Mutating a minibinder against a DUF1840 domain-containing protein

The target is a DUF1840 domain-containing protein from Pseudomonadota.

Target sequence: MLVTFKSHASADVIMFGDAAKKLVGILGKDPADAKGIVTVQQLPEAIARLKAAIEEERARQAELERQRSHADEEAEKEAGNTGMAAPVGLAQRAWPLLAMLEESLREETPVVWGV

Starting binder sequence: SAQELRDELLPLIVLALRIMRRRRRNGRPLSRAEFRKIIAKFSSGFEFADQGDLAGARRDIAYLKKALKRAQ

Predicted structure:
Amino acid sequence: MLVTFKSHASADVIMFGDAAKKLVGILGKDPADAKGIVTVQQLPEAIARLKAAIEEERARQAELERQRSHADEEAEKEAGNTGMAAPVGLAQRAWPLLAMLEESLREETPVVWGV
Amino acid sequence: SAQELRDELLPLIVLALRIMRRRRRNGRPLSRAEFRKIIAKFSSGFEFADQGDLAGARRDIAYLKKALKRAQ
């Protein structure tokens, strides 16, 4: 299921509903809401929350990669295998939404989804 | 209820975005003043709904319906 985020300030941001629900919760809204709004008054807090979540994800992925490298060095050497790329993380999927929120704050216009 | 008011405001935002996009495409954007007034009414309308101020939210919805009808 695809969810569309819309703002007067930028092009639409479209993503799968699972990622959208996670991001909606991070923005401080109810993930169960199929549609909703981040008002202009709410944008600074929503941006701060999303930035913090992206940084937490980056730190967690870096720690997991460090742990994986220690655990997997012997297996990779014996198999001749290169390391698998990490799954696309929250930061990758969230970046276009963060850009939309920041532009919307600059343009003083809200962000809506599911509509 | 607050949810009913939010459900009324969201289609109005969709309409506003369509109108603003169409007017920009046609070289007739809303004036800065009218754009800011419409955005301010959306912001206050959702805030009134969240606070349970149904009369305030209804007033903002009425303003928005009239303003968007004129802007179409």
């Amino acid at each position: 299921m695809l969810v569309t985020f819309k703002s007067h300030a930028s092009a639409d941001v479209i993503m799968f509903g699972d990622a959208a629900k996670k991001l909606v919760g991070i923005l401080g809204k109810d993930p169960a809401d199929a549609k909703g709004i981040v008002t202009v008054q709410q944008l600074p807090e929503a941006i701060a929350r999303l930035k913090a979540a992206i940084e937490e994800e980056r730190a967690r992925q870096a720690e997991l990669e460090r742990q994986r490298s220690h655990a997997d060095e012997e297996a990779e050497k014996e198999a001749g295998n290169t390391g698998m790329a990490a799954p696309v993380g929250l930061a990758q999927r969230a970046w276009p939404l963060l850009a939309m929120l920041e532009e919307s704050l600059r343009e003083e216009t809200p962000v809506v989804w599911g509509v | 209820s607050a949810q009913e008011l939010r459900d009324e405001l969201l289609p109005l935002i969709v309409l506003a975005l369509r109108i603003m996009r169409r007017r920009r495409r046609n070289g007739r954007p809303l004036s800065r003043a009218e754009f800011r007034k419409i955005i301010a009414k959306f912001s206050s309308g959702f805030e009134f709904a969240d606070q349970g101020d149904l009369a305030g939210a209804r007033r903002d919805i009425a303003y928005l319906k009239k303003a968007l009808k004129r802007a179409q």

All structures and outcomes here are computed predictions, with no experiment to confirm them.

Step 1. The model says p.Leu10Phe greatly strengthens the interface with the target. Leu10, on the binder's first helix, rests against target Lys35 and Gly36. Phenylalanine keeps both and also reaches target Ile37 and Val115, although binder Ile13 loses touch with Ile37. The larger ring probably covers this nonpolar patch more fully. This mutant becomes the working design.

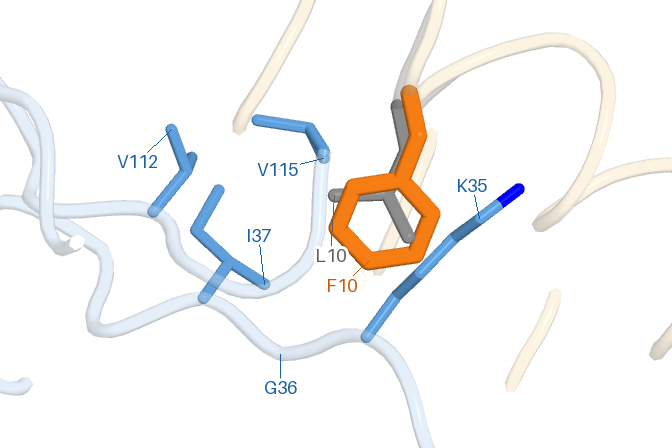
Close-up of p.Leu10Phe, with the old side chain gray, the new one orange, and target Lys35, Gly36, Ile37, Val112 and Val115 blue. Each close-up shows one of several predicted models, with close polar atoms joined by dashes; the text counts only contacts that most of the models share.

Step 2. If we introduce p.Phe46Ala, we can expect much looser binding. Phe46, on the binder's second helix, lies against target Ile37, and with alanine the model cannot place the binder reliably. A methyl group is probably too small to replace the ring's hydrophobic contact. Phe46 stays.

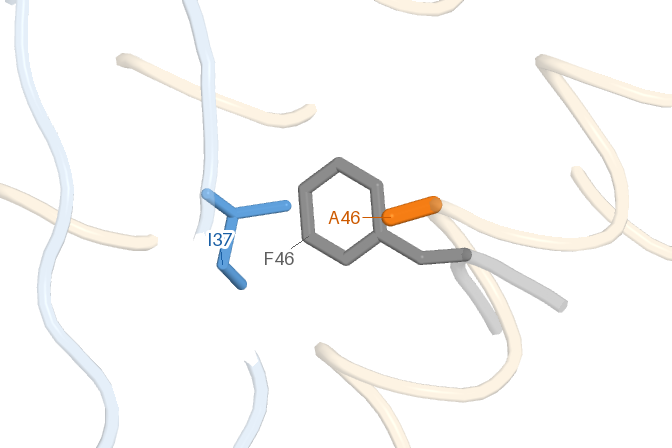
Close-up of p.Phe46Ala with target Ile37.

Step 3. Honestly, the p.Arg36Met mutant looks like a setback in the prediction. Binder Arg36, on the second helix, forms a salt bridge with target Glu108. Methionine still touches the glutamate but offers its carboxylate no good polar partner, which likely explains the loss. We keep arginine.

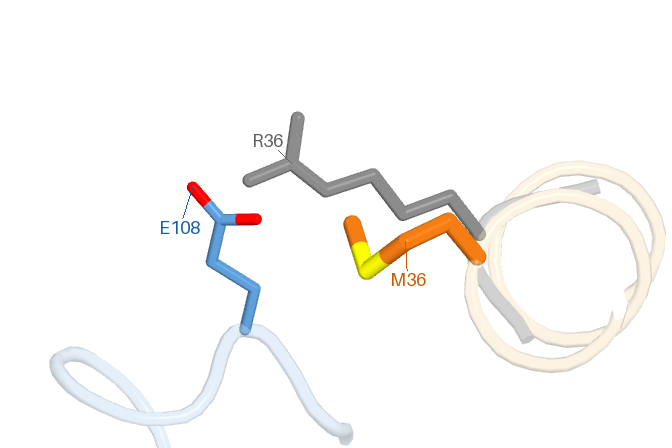
Close-up of p.Arg36Met with target Glu108.

Step 4. The p.Ile39Asn variant brings no predicted gain or loss. Binder Ile39, on the second helix, sits against target Pro110. Asparagine touches target Thr109 and Pro110 and hydrogen-bonds to the backbone of Glu108, while binder Leu17 picks up target Ser7. The new contacts may only repay the cost of pulling an amide out of water. Ile39 stays.

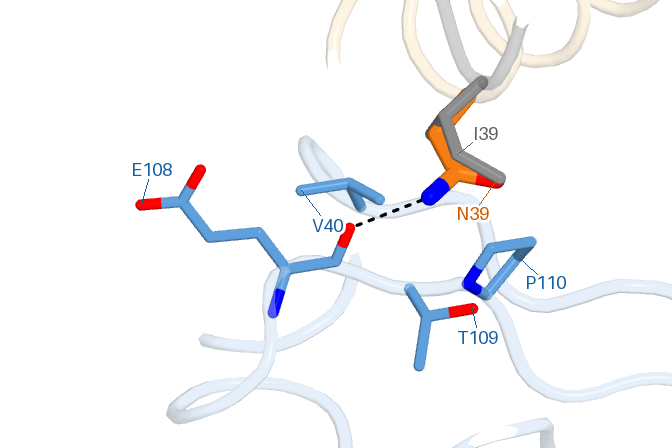
Close-up of p.Ile39Asn with target Val40, Glu108, Thr109 and Pro110.

Step 5. The model says p.Ser43Asp strengthens the interface. Binder Ser43, on the second helix, hydrogen-bonds to target Gln41. Aspartate settles against target Thr39 and Val40 and hydrogen-bonds to the backbone of Val40 and Gln41. A compact carboxylate is a good acceptor for backbone NH groups, a plausible source of the gain. Asp43 joins Phe10 in the working design.

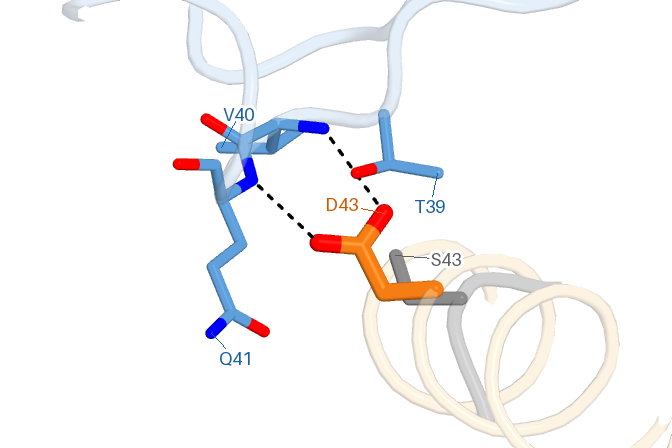
Close-up of p.Ser43Asp with target Thr39, Val40 and Gln41.

Step 6. If we introduce p.Ile13Gly, the prediction is far looser binding. Binder Ile13, on the first helix, contacts target Pro110 and Val112, whereas the glycine mutant yields no trustworthy complex. Glycine removes the hydrophobic side chain and may also destabilize the helix. We keep isoleucine.

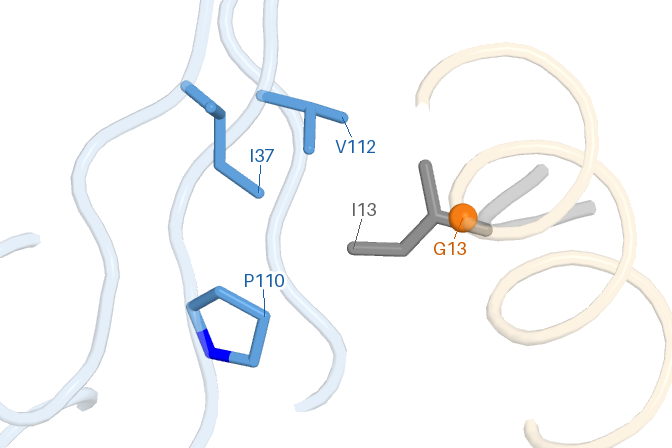
Close-up of p.Ile13Gly with target Ile37, Pro110 and Val112.

Step 7. The p.Ile39Glu mutant, frankly, looks like a long stride backward in the model. Binder Ile39 now lies against target Val40 and Pro110, and with glutamate no convincing bound arrangement emerges. Since neutral asparagine is tolerated in step 4, the likely problem is a negative charge beside nonpolar residues and near target Glu108. The mutation is dropped.

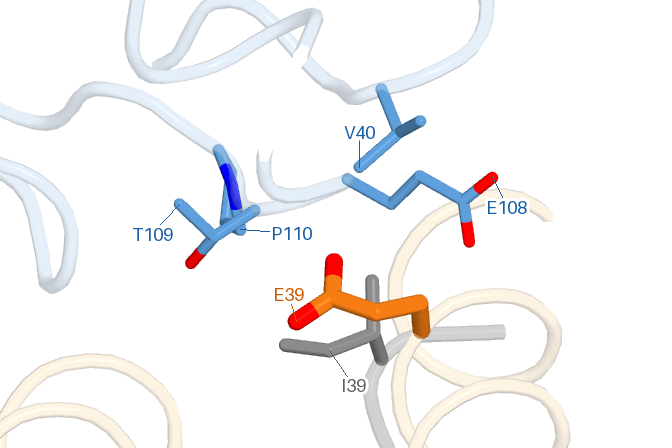
Close-up of p.Ile39Glu with target Val40, Glu108, Thr109 and Pro110.

Step 8. The p.Phe10Ile variant is one to drop, with much worse predicted binding. Binder Phe10 spans target Lys35, Gly36, Ile37 and Val115, while isoleucine retains only Lys35. A new contact between binder Phe46 and target Thr39 does not compensate. With leucine and isoleucine both inferior, this patch seems to need the ring's reach as well as its hydrophobicity.

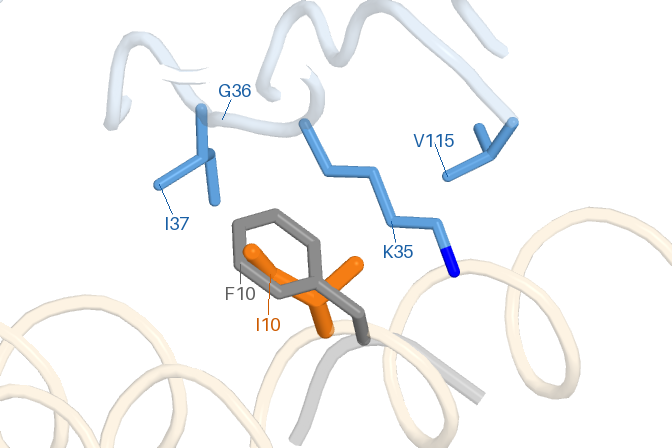
Close-up of p.Phe10Ile with target Lys35, Gly36, Ile37 and Val115.

Step 9. The model says p.Phe48Tyr leaves the interface about as strong as before. Neither ring at this second-helix position makes lasting contact with the target, so the added hydroxyl presumably has nothing there to engage. Binder Phe48 stays.

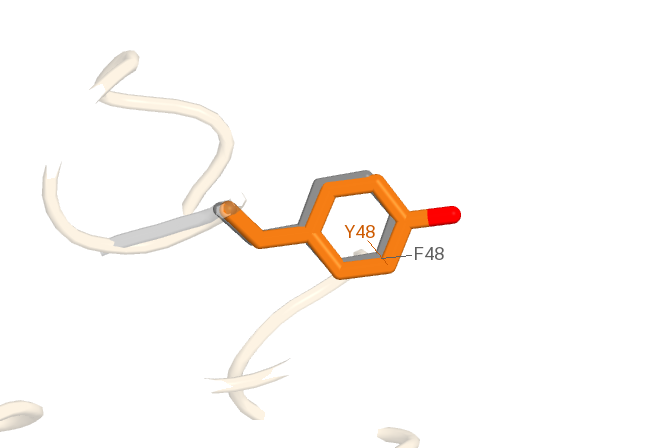
Close-up of p.Phe48Tyr, with no target residue near enough to draw.

Step 10. If we introduce p.Leu17Thr, we see much looser binding in the model. Binder Leu17, on the first helix, leans on target His8, while threonine only grazes Ser7 and His8. The shorter, more polar side chain probably cannot cover the histidine ring. We keep leucine.

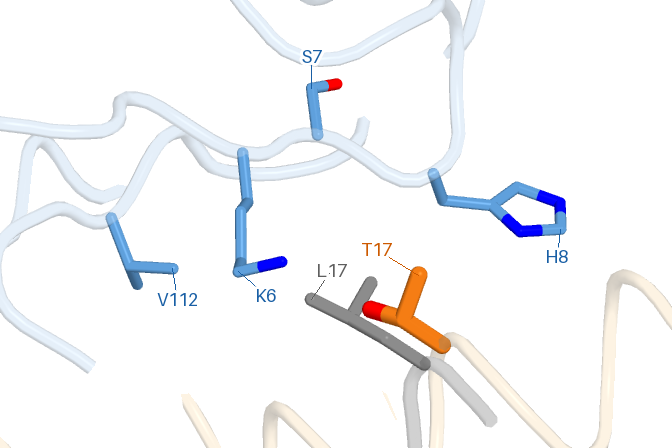
Close-up of p.Leu17Thr with target Lys6, Ser7, His8 and Val112.

Step 11. Honestly, the p.Phe35Tyr mutant looks like a wash in the prediction. Binder Phe35, on the second helix, contacts target His8. Tyrosine instead lies against target Glu108, hydrogen-bonding to its backbone and to Thr109. Meanwhile binder Ile39 loses target Pro110, and binder Asp43 loses its packing against target Thr39 and Val40. Gains and losses appear to cancel, and Phe35 stays.

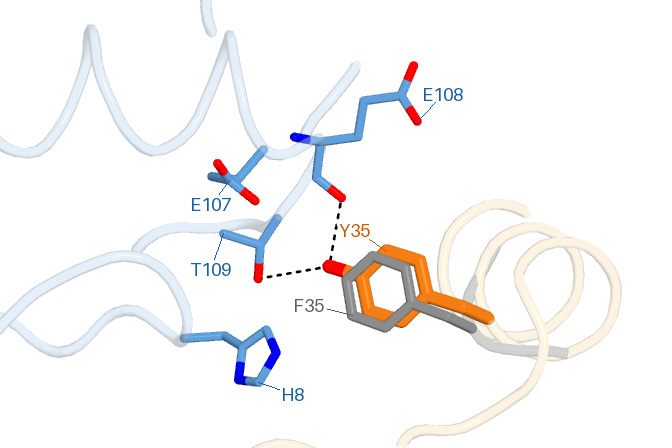
Close-up of p.Phe35Tyr with target His8, Glu107, Glu108 and Thr109.

Step 12. The p.Glu34Leu variant shows no computed gain and no loss. Neither residue at this second-helix position holds a contact with the target, which probably explains why removing the charge matters so little. Binder Glu34 is retained.

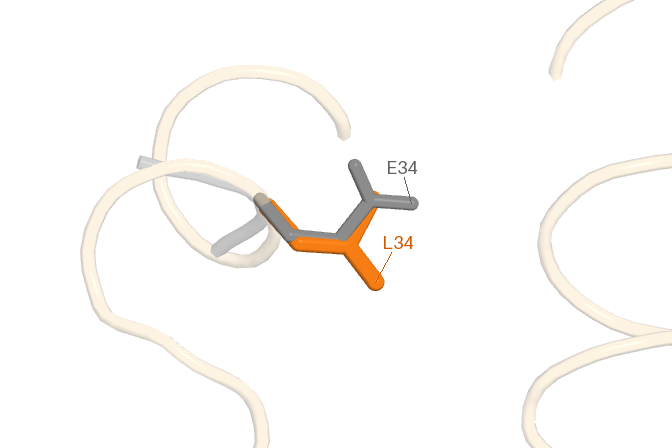
Close-up of p.Glu34Leu, with no target residue close enough to show.

Step 13. The model says p.Arg36His leaves interface strength essentially intact. The binder's salt bridge to target Glu108 gives way to a hydrogen bond and close contact with the same residue. Set beside methionine, this suggests that a polar partner for the glutamate suffices, even without a full charge. The working design keeps Arg36.

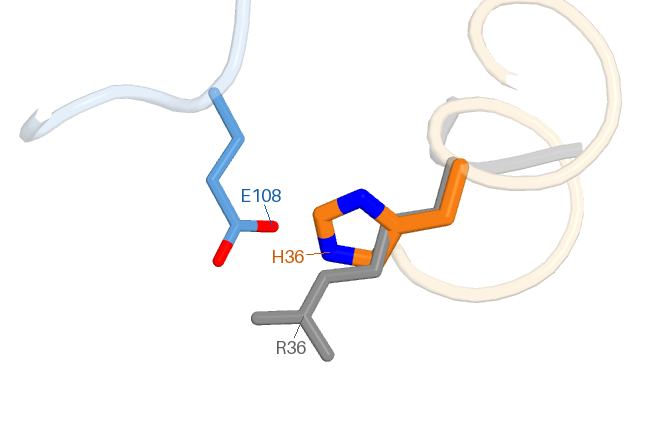
Close-up of p.Arg36His with target Glu108.

Step 14. If we introduce p.Ile39Thr, we can expect steady binding. The binder's new threonine keeps isoleucine's contact with target Pro110 but gives up Val40. Like asparagine, it is compact and uncharged, which appears to be enough here. Ile39 remains.

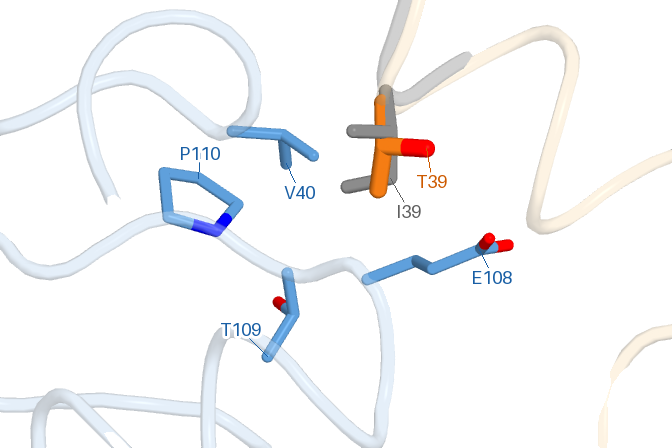
Close-up of p.Ile39Thr with target Val40, Glu108, Thr109 and Pro110.

Step 15. The p.Met20Gln mutant honestly looks like a large predicted setback. Binder Met20, on the first helix, rests on target His8, and so does glutamine, so the contacts do not explain the result. A polar amide may be costlier to bury than methionine's thioether. We keep Met20.

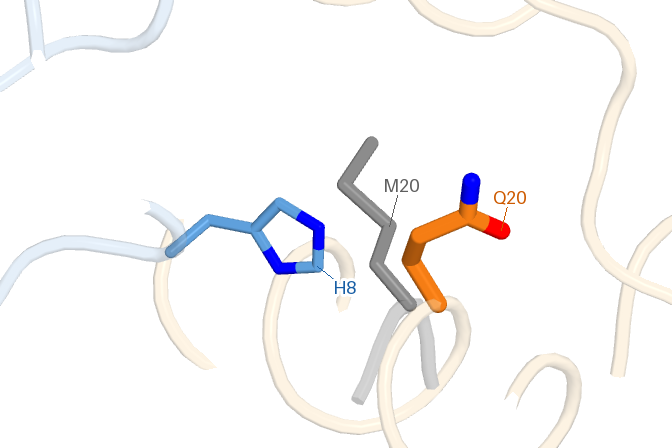
Close-up of p.Met20Gln with target His8.

Step 16. The p.Leu17Ala variant is a discard, predicted to bind far worse. Binder Leu17 reaches target His8, but alanine makes no persistent contact with the target. Together with threonine, this points to a need for a longer nonpolar side chain.

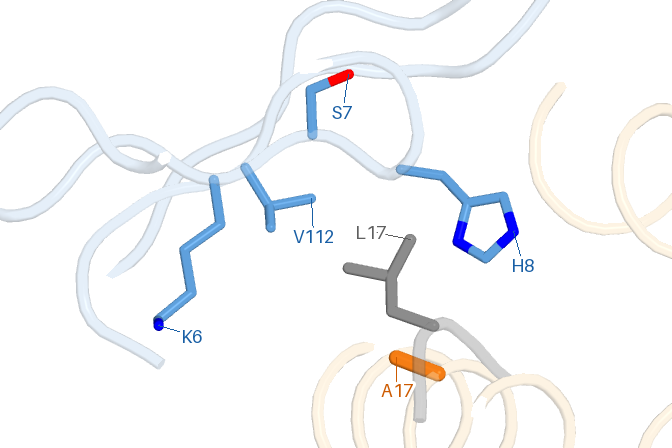
Close-up of p.Leu17Ala with target Lys6, Ser7, His8 and Val112.

Step 17. The model says p.Glu47Leu leaves the interface much as it is. Binder Glu47, on the second helix, just brushes target Gln42, and leucine just brushes target Gln41. The position seems too peripheral for the swap to matter, and Glu47 stays.

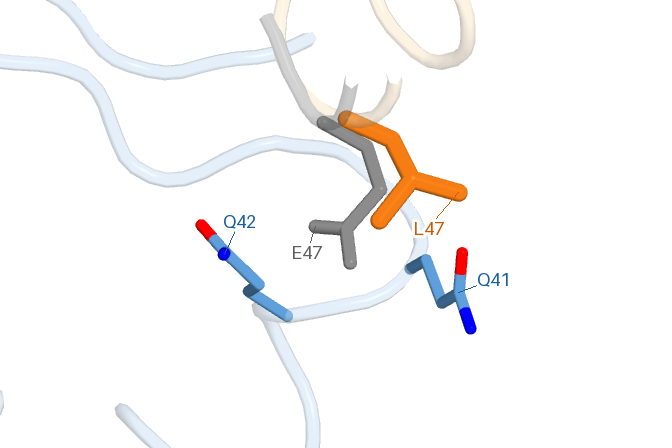
Close-up of p.Glu47Leu with target Gln41 and Gln42.

Step 18. If we introduce p.Asp43His, the expected result is much looser binding. Histidine touches target Thr39 and Gln41 and hydrogen-bonds to Thr39, and binder Glu47 gains a hydrogen bond to target Gln42. However, aspartate's bonds to the target backbone at Val40 and Gln41 disappear, along with its packing against Val40. The bulkier ring probably fits this spot poorly. Asp43 stays.

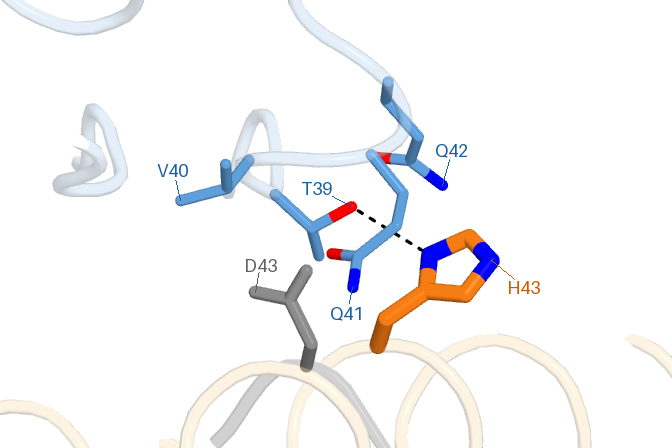
Close-up of p.Asp43His with target Thr39, Val40, Gln41 and Gln42.

The best design carries p.Leu10Phe and p.Ser43Asp. It is predicted to bind far better than the starting binder, with a confidently modelled interface.

Final binder sequence: SAQELRDELFPLIVLALRIMRRRRRNGRPLSRAEFRKIIAKFDSGFEFADQGDLAGARRDIAYLKKALKRAQ

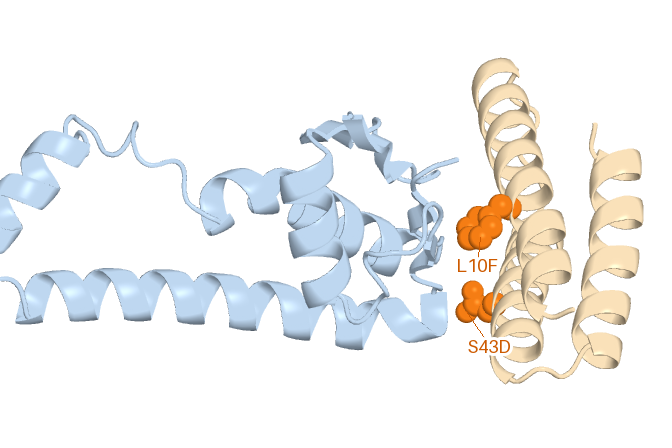
The whole final complex, with the target pale blue, the binder pale orange and the side chains that differ from the start as orange spheres.

On the binder's first helix, the predictions favor substantial nonpolar side chains: an aromatic ring at 10 across target Lys35, Gly36, Ile37 and Val115, isoleucine at 13 against target Pro110 and Val112, and leucine at 17 and methionine at 20 against target His8. Binder Val14 and Arg24 also contact the target but are untested.

On the second helix, they favor phenylalanine at 46 over target Ile37, aspartate at 43 for the target backbone at Val40 and Gln41, and a hydrogen-bond donor such as arginine or histidine at 36 for target Glu108. Binder position 39 accepts uncharged isoleucine, threonine or asparagine, and 35 accepts phenylalanine or tyrosine. The swaps at 34, 47 and 48 make little difference.

The predictions argue against shrinking binder residues 10, 13, 17 or 46, and against glutamine at 20, methionine at 36, glutamate at 39 or histidine at 43. New hydrogen bonds alone do not ensure better predicted binding, especially when existing contacts are lost along the way.